User: The target is a bacterial plasmid maintenance system killer protein, with this sequence: MGDKLHIKYRTKKLEKICTNANEAEKKLGKRMAEKLHHRIDEISAAPSVEIMLQFGIGRCHPLKGNRKSQYAVDLLHPYRLVFEKIGNEIQIANIIEIVNYHKKG

The starting binder is this nanobody: QVQLVESGGGLVQAEGSLRLSCLVSGDISNVISMGWYRQAPGKQREFVARIYSSGSLYYADSVRGRFTISKDNSKKTLYLQMGSLQPEDTAVYYCRLWSGRAYWGQGTQVTVSS

Where does it sit on the target?

Expert: It covers a mostly helical site that includes target E34, H37, H38, D41 and S44. The nanobody's CDR2 loop meets E34 through D41, its CDR3 reaches D3 and the area around D41, and its CDR1 touches T19 and H37. Framework residues add contacts around target M1 and A45. Numbering is sequential along each chain, not an antibody scheme. All structures and effects here come from computation, not experiment.

User: What does S56R/G100S do to the nanobody?

Expert: Predicted binding is weaker. Binder R56 replaces serine's hydrogen bond to target E34 with packing and a salt bridge, while position 100 still only grazes target T19. Binder W98, however, loses its packing against target S44, which may contribute. The starting sequence remains the working design.

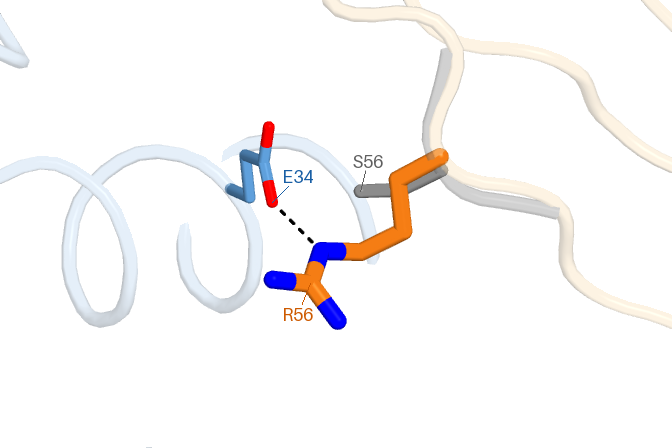
S56R beside target E34, with the old side chain gray, the new one orange and the target's residues blue. Each close-up shows one of several predicted models, with close polar atoms joined by dashes; the discussion ignores those that don't recur across predictions.

User: What about I28T/Y58I?

Expert: The modelled interaction is about the same, so neither mutation is kept. Binder position 28 has no lasting target contact either way, and isoleucine at 58 rests against target H38 as tyrosine does. That contact apparently needs no aromatic ring.

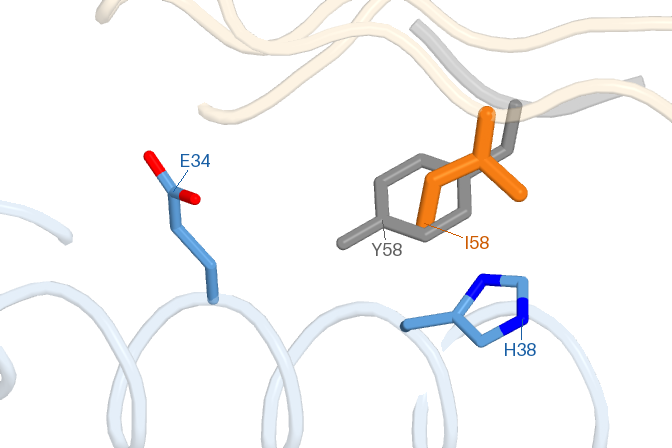
Y58I with target E34 and H38.

User: How does R50L/Y58F fare?

Expert: Predicted binding is essentially unchanged, and the working design stays. Binder R50 gives up a salt bridge to target D41 and a hydrogen bond to target H38, while L50 and F58 both pack against that histidine. The salt bridge seems dispensable here, perhaps because nonpolar contact compensates.

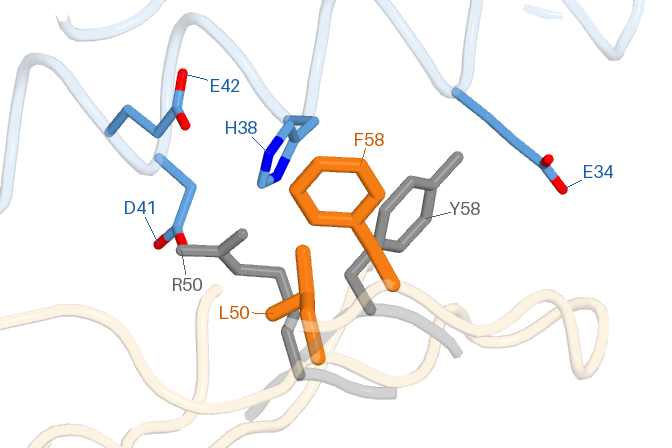
R50L/Y58F with target E34, H38, D41 and E42.

User: And R50Y/Y52E?

Expert: This pair is predicted to destabilize the complex greatly. In the working design, binder R50 pairs with target D41, and Y52 lies against target H37 and H38. The mutant has no reliable placement, so its contacts are unknown, but a glutamate near target E34 could be repelled.

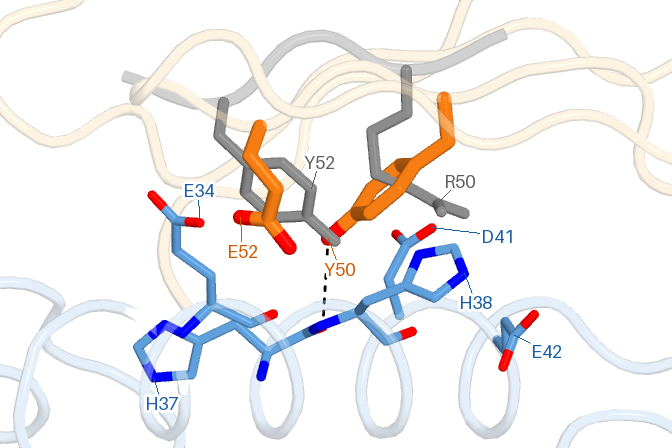
R50Y/Y52E among target E34, H37, H38 and D41.

User: What happens with Y52H/R96A?

Expert: The mutant is expected to be a much weaker binder, and its position on the target is uncertain. Binder R96 normally forms salt bridges with target D3 and D41 and a hydrogen bond with target S44. Alanine can make none of these, though the smaller ring at 52 may share the blame.

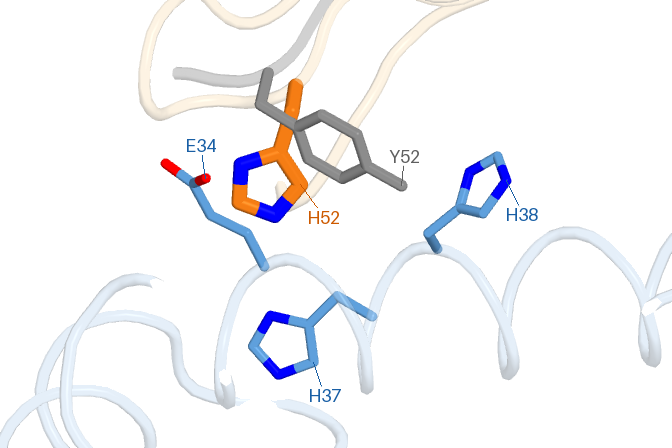
Y52H near target E34, H37 and H38.

User: What does S33I/R96Q give?

Expert: The modelled interaction gets far weaker, with no dependable bound arrangement. Glutamine lacks the charge that binder R96 offers the two target aspartates. Binder S33 only brushes target D41, and a bulkier isoleucine might crowd it.

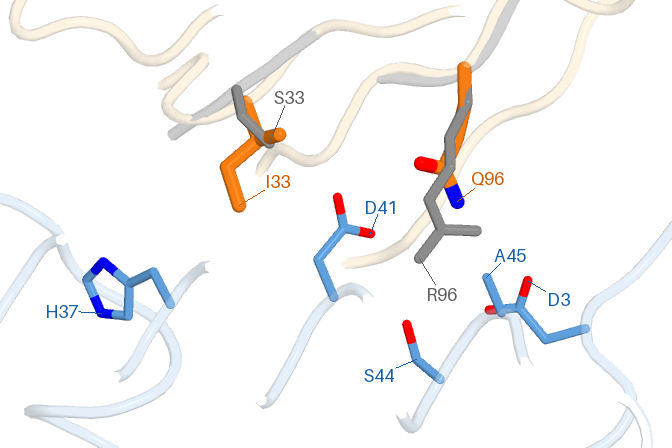
S33I/R96Q laid onto the working design's pose, with target D3, H37, D41 and S44.

User: How about Y52F/S56R/A102S?

Expert: Predicted binding is much stronger, and this becomes the working design. Binder F52 loses tyrosine's hydrogen bond to the target H38 backbone, but packs against target E34 as well as both histidines. Binder R56 makes a salt bridge to E34 despite the nearby positive charge of target R31. Binder Y58 gains contact with target K35, while position 102 still hardly reaches target D3. A better CDR2 fit around E34 is plausible, although no mutation is isolated and S56R also occurs in an earlier, weaker mutant.

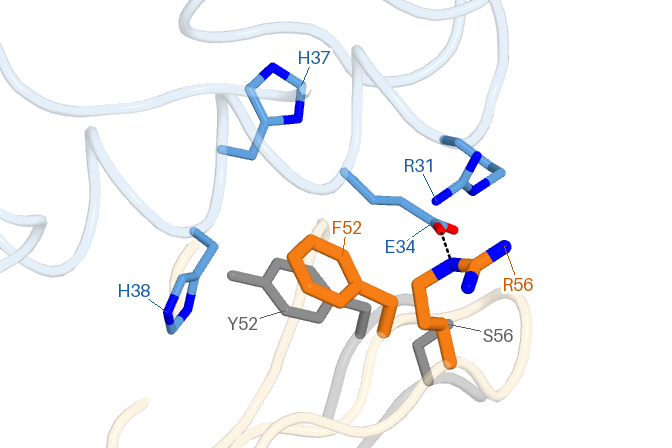
Y52F/S56R with target R31, E34, H37 and H38.

User: From there, what does S54A/R56K/Y58G do?

Expert: It is predicted to destabilize the complex severely, leaving no trustworthy pose. Alanine lacks the hydroxyl that binder S54 uses to bond to target E34, and glycine removes the ring lying against target K35 and H38. Lysine keeps the charge at 56, but has a shorter reach.

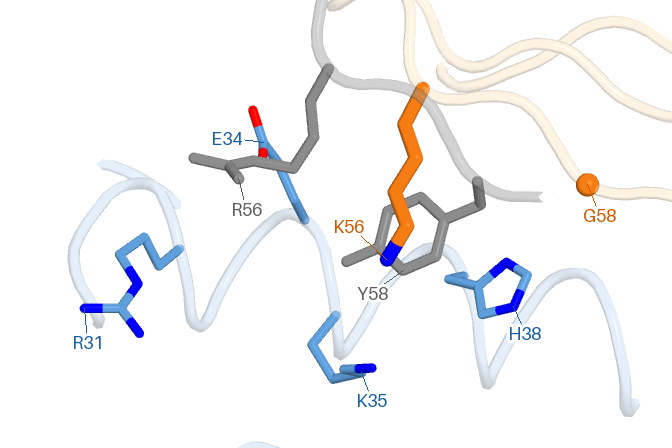
R56K/Y58G with target R31, E34, K35 and H38.

User: And Y58I/W98G?

Expert: The modelled interaction gets much weaker. Binder W98 covers target I40, D41 and S44, whereas glycine scarcely meets D41. Binder I58 retains target H38 but loses K35. Elsewhere, binder F52 leaves both histidines, and CDR1 shifts from target T19 toward N20, A21 and E34. Since Y58I is tolerated earlier, the missing side chain at 98 is the likelier cause.

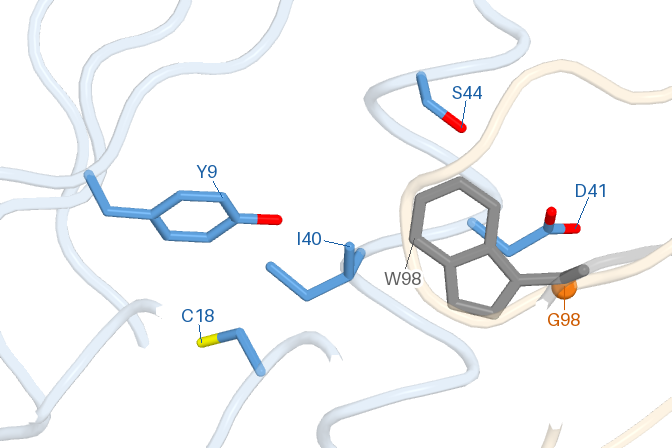
W98G facing target I40, D41 and S44.

User: What comes of I28T/G100S?

Expert: A far weaker binder is expected. Binder T28 makes no stable contact, S100 now presses against target T19, and binder W98 loses its packing with target D41. These small changes do not readily explain so large a drop. Given the earlier tolerance of I28T, glycine at 100 may matter for the shape of CDR3.

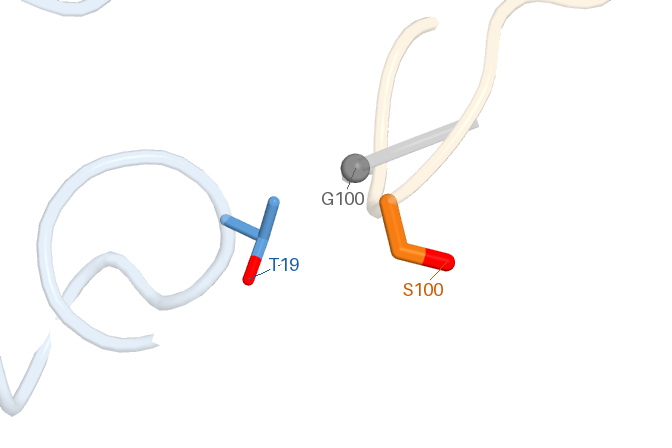
G100S next to target T19.

User: What about W98G/G100S?

Expert: Predicted binding is again much weaker, and the nanobody cannot be placed reliably. The mutations remove the ring that covers target I40, D41 and S44 and relocate a flexible glycine within CDR3. Either could disturb the loop.

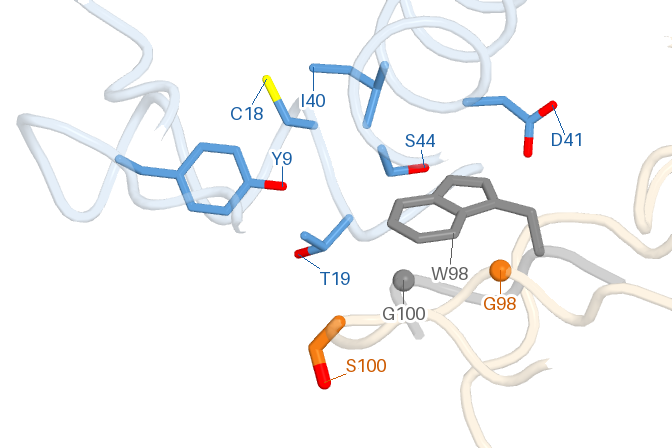
W98G/G100S with target T19, I40, D41 and S44.

User: How does R50K/R96E/S102I turn out?

Expert: It is predicted to destabilize the complex heavily, with no clear docking position. Binder R50 and R96 both pair with target D41, and R96 also with target D3. Glutamate at 96 would face those acids with a like charge, a likely problem, though the other mutations may contribute.

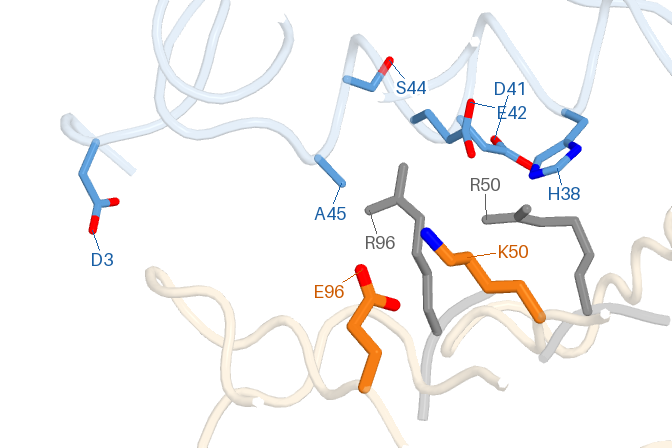
R50K/R96E with target D3, H38, D41 and S44.

User: And Y58F/W98Q?

Expert: The modelled interaction gets stronger, making this mutant the working design. Binder F58 keeps the packing against target K35 and H38. Binder Q98 gives up target I40 and S44, but packs against H37 and D41 and hydrogen-bonds to the H37 backbone. Binder S102 also gains a hydrogen bond to target D41, and R96 gains packing with target A45. A slimmer, polar side chain may suit this patch, though the two mutations' shares cannot be separated.

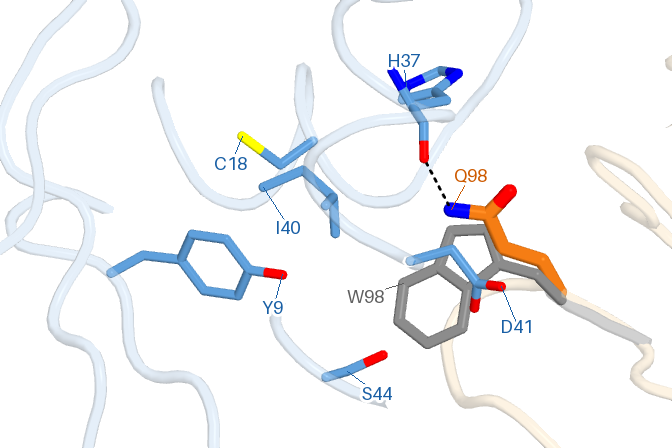
W98Q among target H37, I40, D41 and S44.

User: What does R56E/Q98T/S99H do to that design?

Expert: Predicted binding is far weaker, and no convincing pose emerges. Binder E56 would confront target E34 with a like charge, and threonine may be too short for glutamine's bond to the target H37 backbone. Binder S99 only skims target T19, so the histidine's role is unclear.

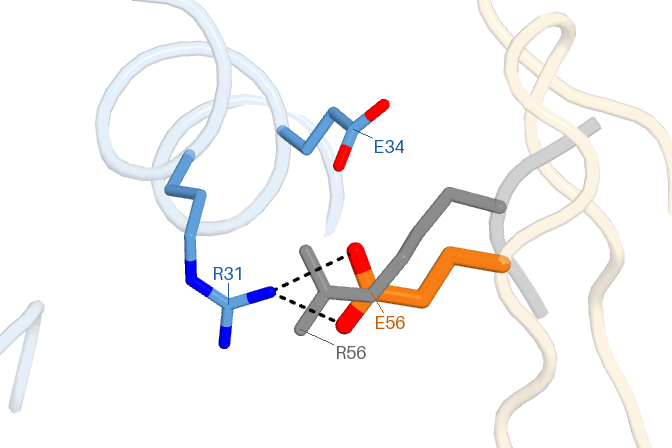
R56E near target R31 and E34.

User: How about I32M/F52Y?

Expert: This is expected to be a much weaker binder, with its placement unresolved. Binder I32 fits against target T19 and H37, where a longer methionine may sit poorly. Tyrosine at 52 is compatible with the starting pose, but its hydroxyl might disturb the present packing against target E34.

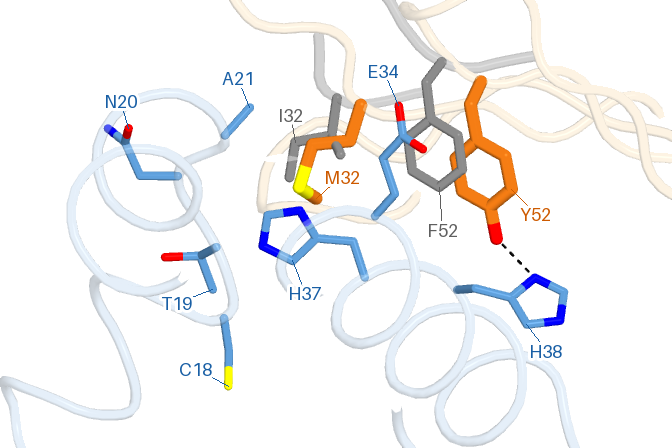
I32M/F52Y with target T19, E34, H37 and H38.

User: What happens with R56K/Q98T?

Expert: The modelled interaction weakens sharply, and the new contacts cannot be assigned. Charge and polarity are preserved, so reach and geometry probably matter, whether between binder R56 and target E34, between binder Q98 and target H37, or both.

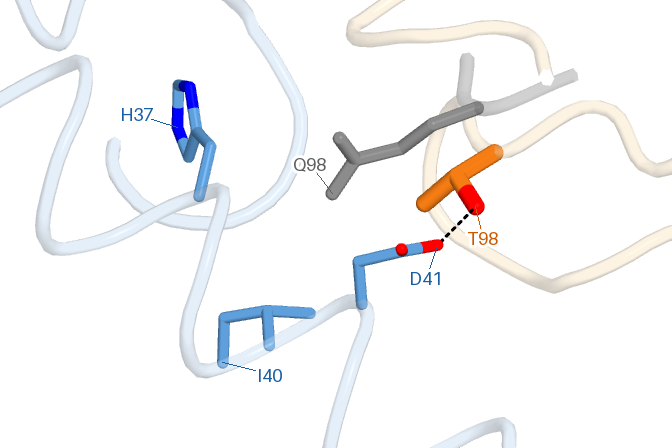
Q98T beside target H37, I40 and D41.

User: And F58E/G100S/S102N?

Expert: These mutations are predicted to destabilize the complex greatly, with no settled binding mode. They replace the binder ring lying against target K35 and H38, remove the CDR3 glycine, and alter the serine bonded to target D41. Any of these could be responsible.

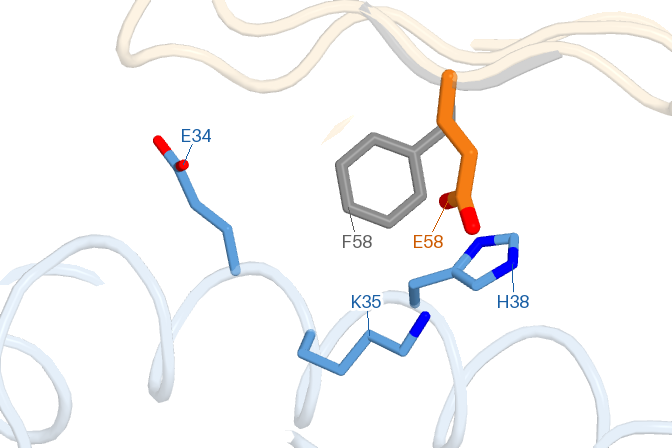
F58E laid onto the working design's pose, with target E34, K35 and H38.

User: What does I32H/S54G/R96K give?

Expert: Much weaker binding is predicted, without a credible pose. Histidine makes the binder's contact point for target T19 and H37 more polar, and glycine removes a hydroxyl bonded to target E34. Lysine stays positive but may not engage target D41 and S44 together as arginine does.

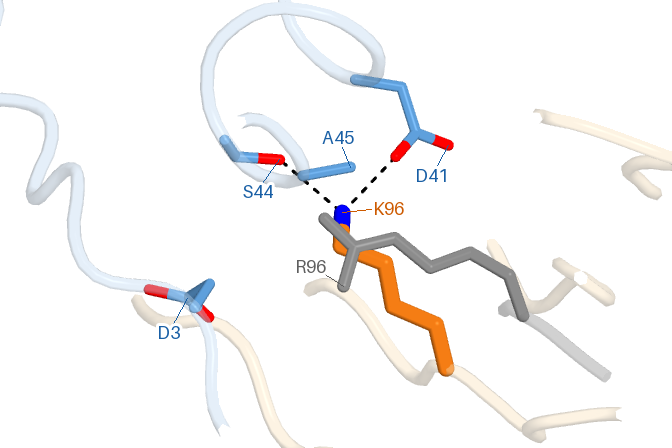
R96K with target D3, D41, S44 and A45.

User: How does F52Y/R56Y fare?

Expert: The mutant is expected to be a far weaker binder, and its orientation is uncertain. Binder F52 and R56 both contact target E34. Tyrosine at 56 cannot form the salt bridge, and two tyrosines might crowd that spot.

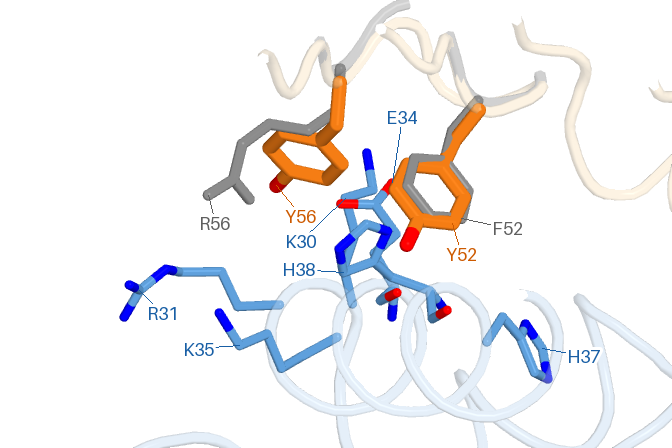
F52Y/R56Y laid onto the working design's pose, with target R31, E34, H37 and H38.

User: Which design is best overall?

Expert: The one carrying Y52F/S56R/Y58F/W98Q/A102S. Its predicted binding is much stronger than the starting nanobody's, and its interface is modelled with confidence. Its sequence is: QVQLVESGGGLVQAEGSLRLSCLVSGDISNVISMGWYRQAPGKQREFVARIFSSGRLFYADSVRGRFTISKDNSKKTLYLQMGSLQPEDTAVYYCRLQSGRSYWGQGTQVTVSS

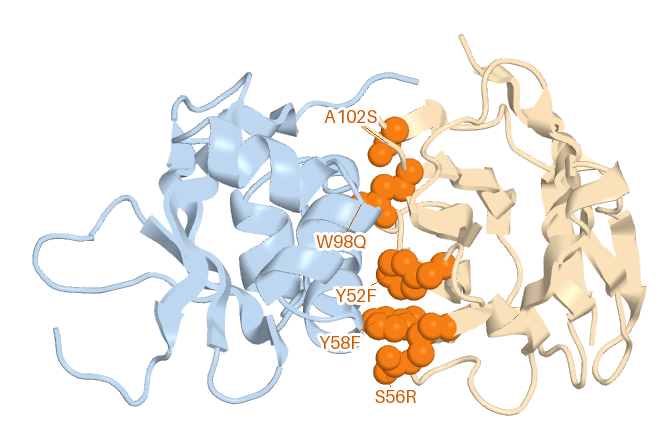
The whole final complex, with the target pale blue, the binder pale orange and the side chains that differ from the start as orange spheres.

User: What does this target want from a binder?

Expert: The predictions favor nonpolar packing along target H37 and H38, flanked by partners for target E34 and D41. In the binder's CDR2, that means phenylalanine at 52 and a hydrophobic side chain at 58, with S54 and R56 engaging E34. In its CDR3, they favor arginine at 96 for target D41 and S44, glutamine at 98 for the target H37 backbone, glycine at 100 and serine at 102. Binder I32 adds packing against target T19 and H37, while position 50 appears to accept leucine, at least in the starting background.

The predictions disfavor mutants that put acids at binder positions 52, 56, 58 or 96, glycine at 58 or 98, or serine at 100. Every mutant replacing R96 also fares poorly, even with lysine. Because the mutations come in groups, these preferences are inferences from combinations.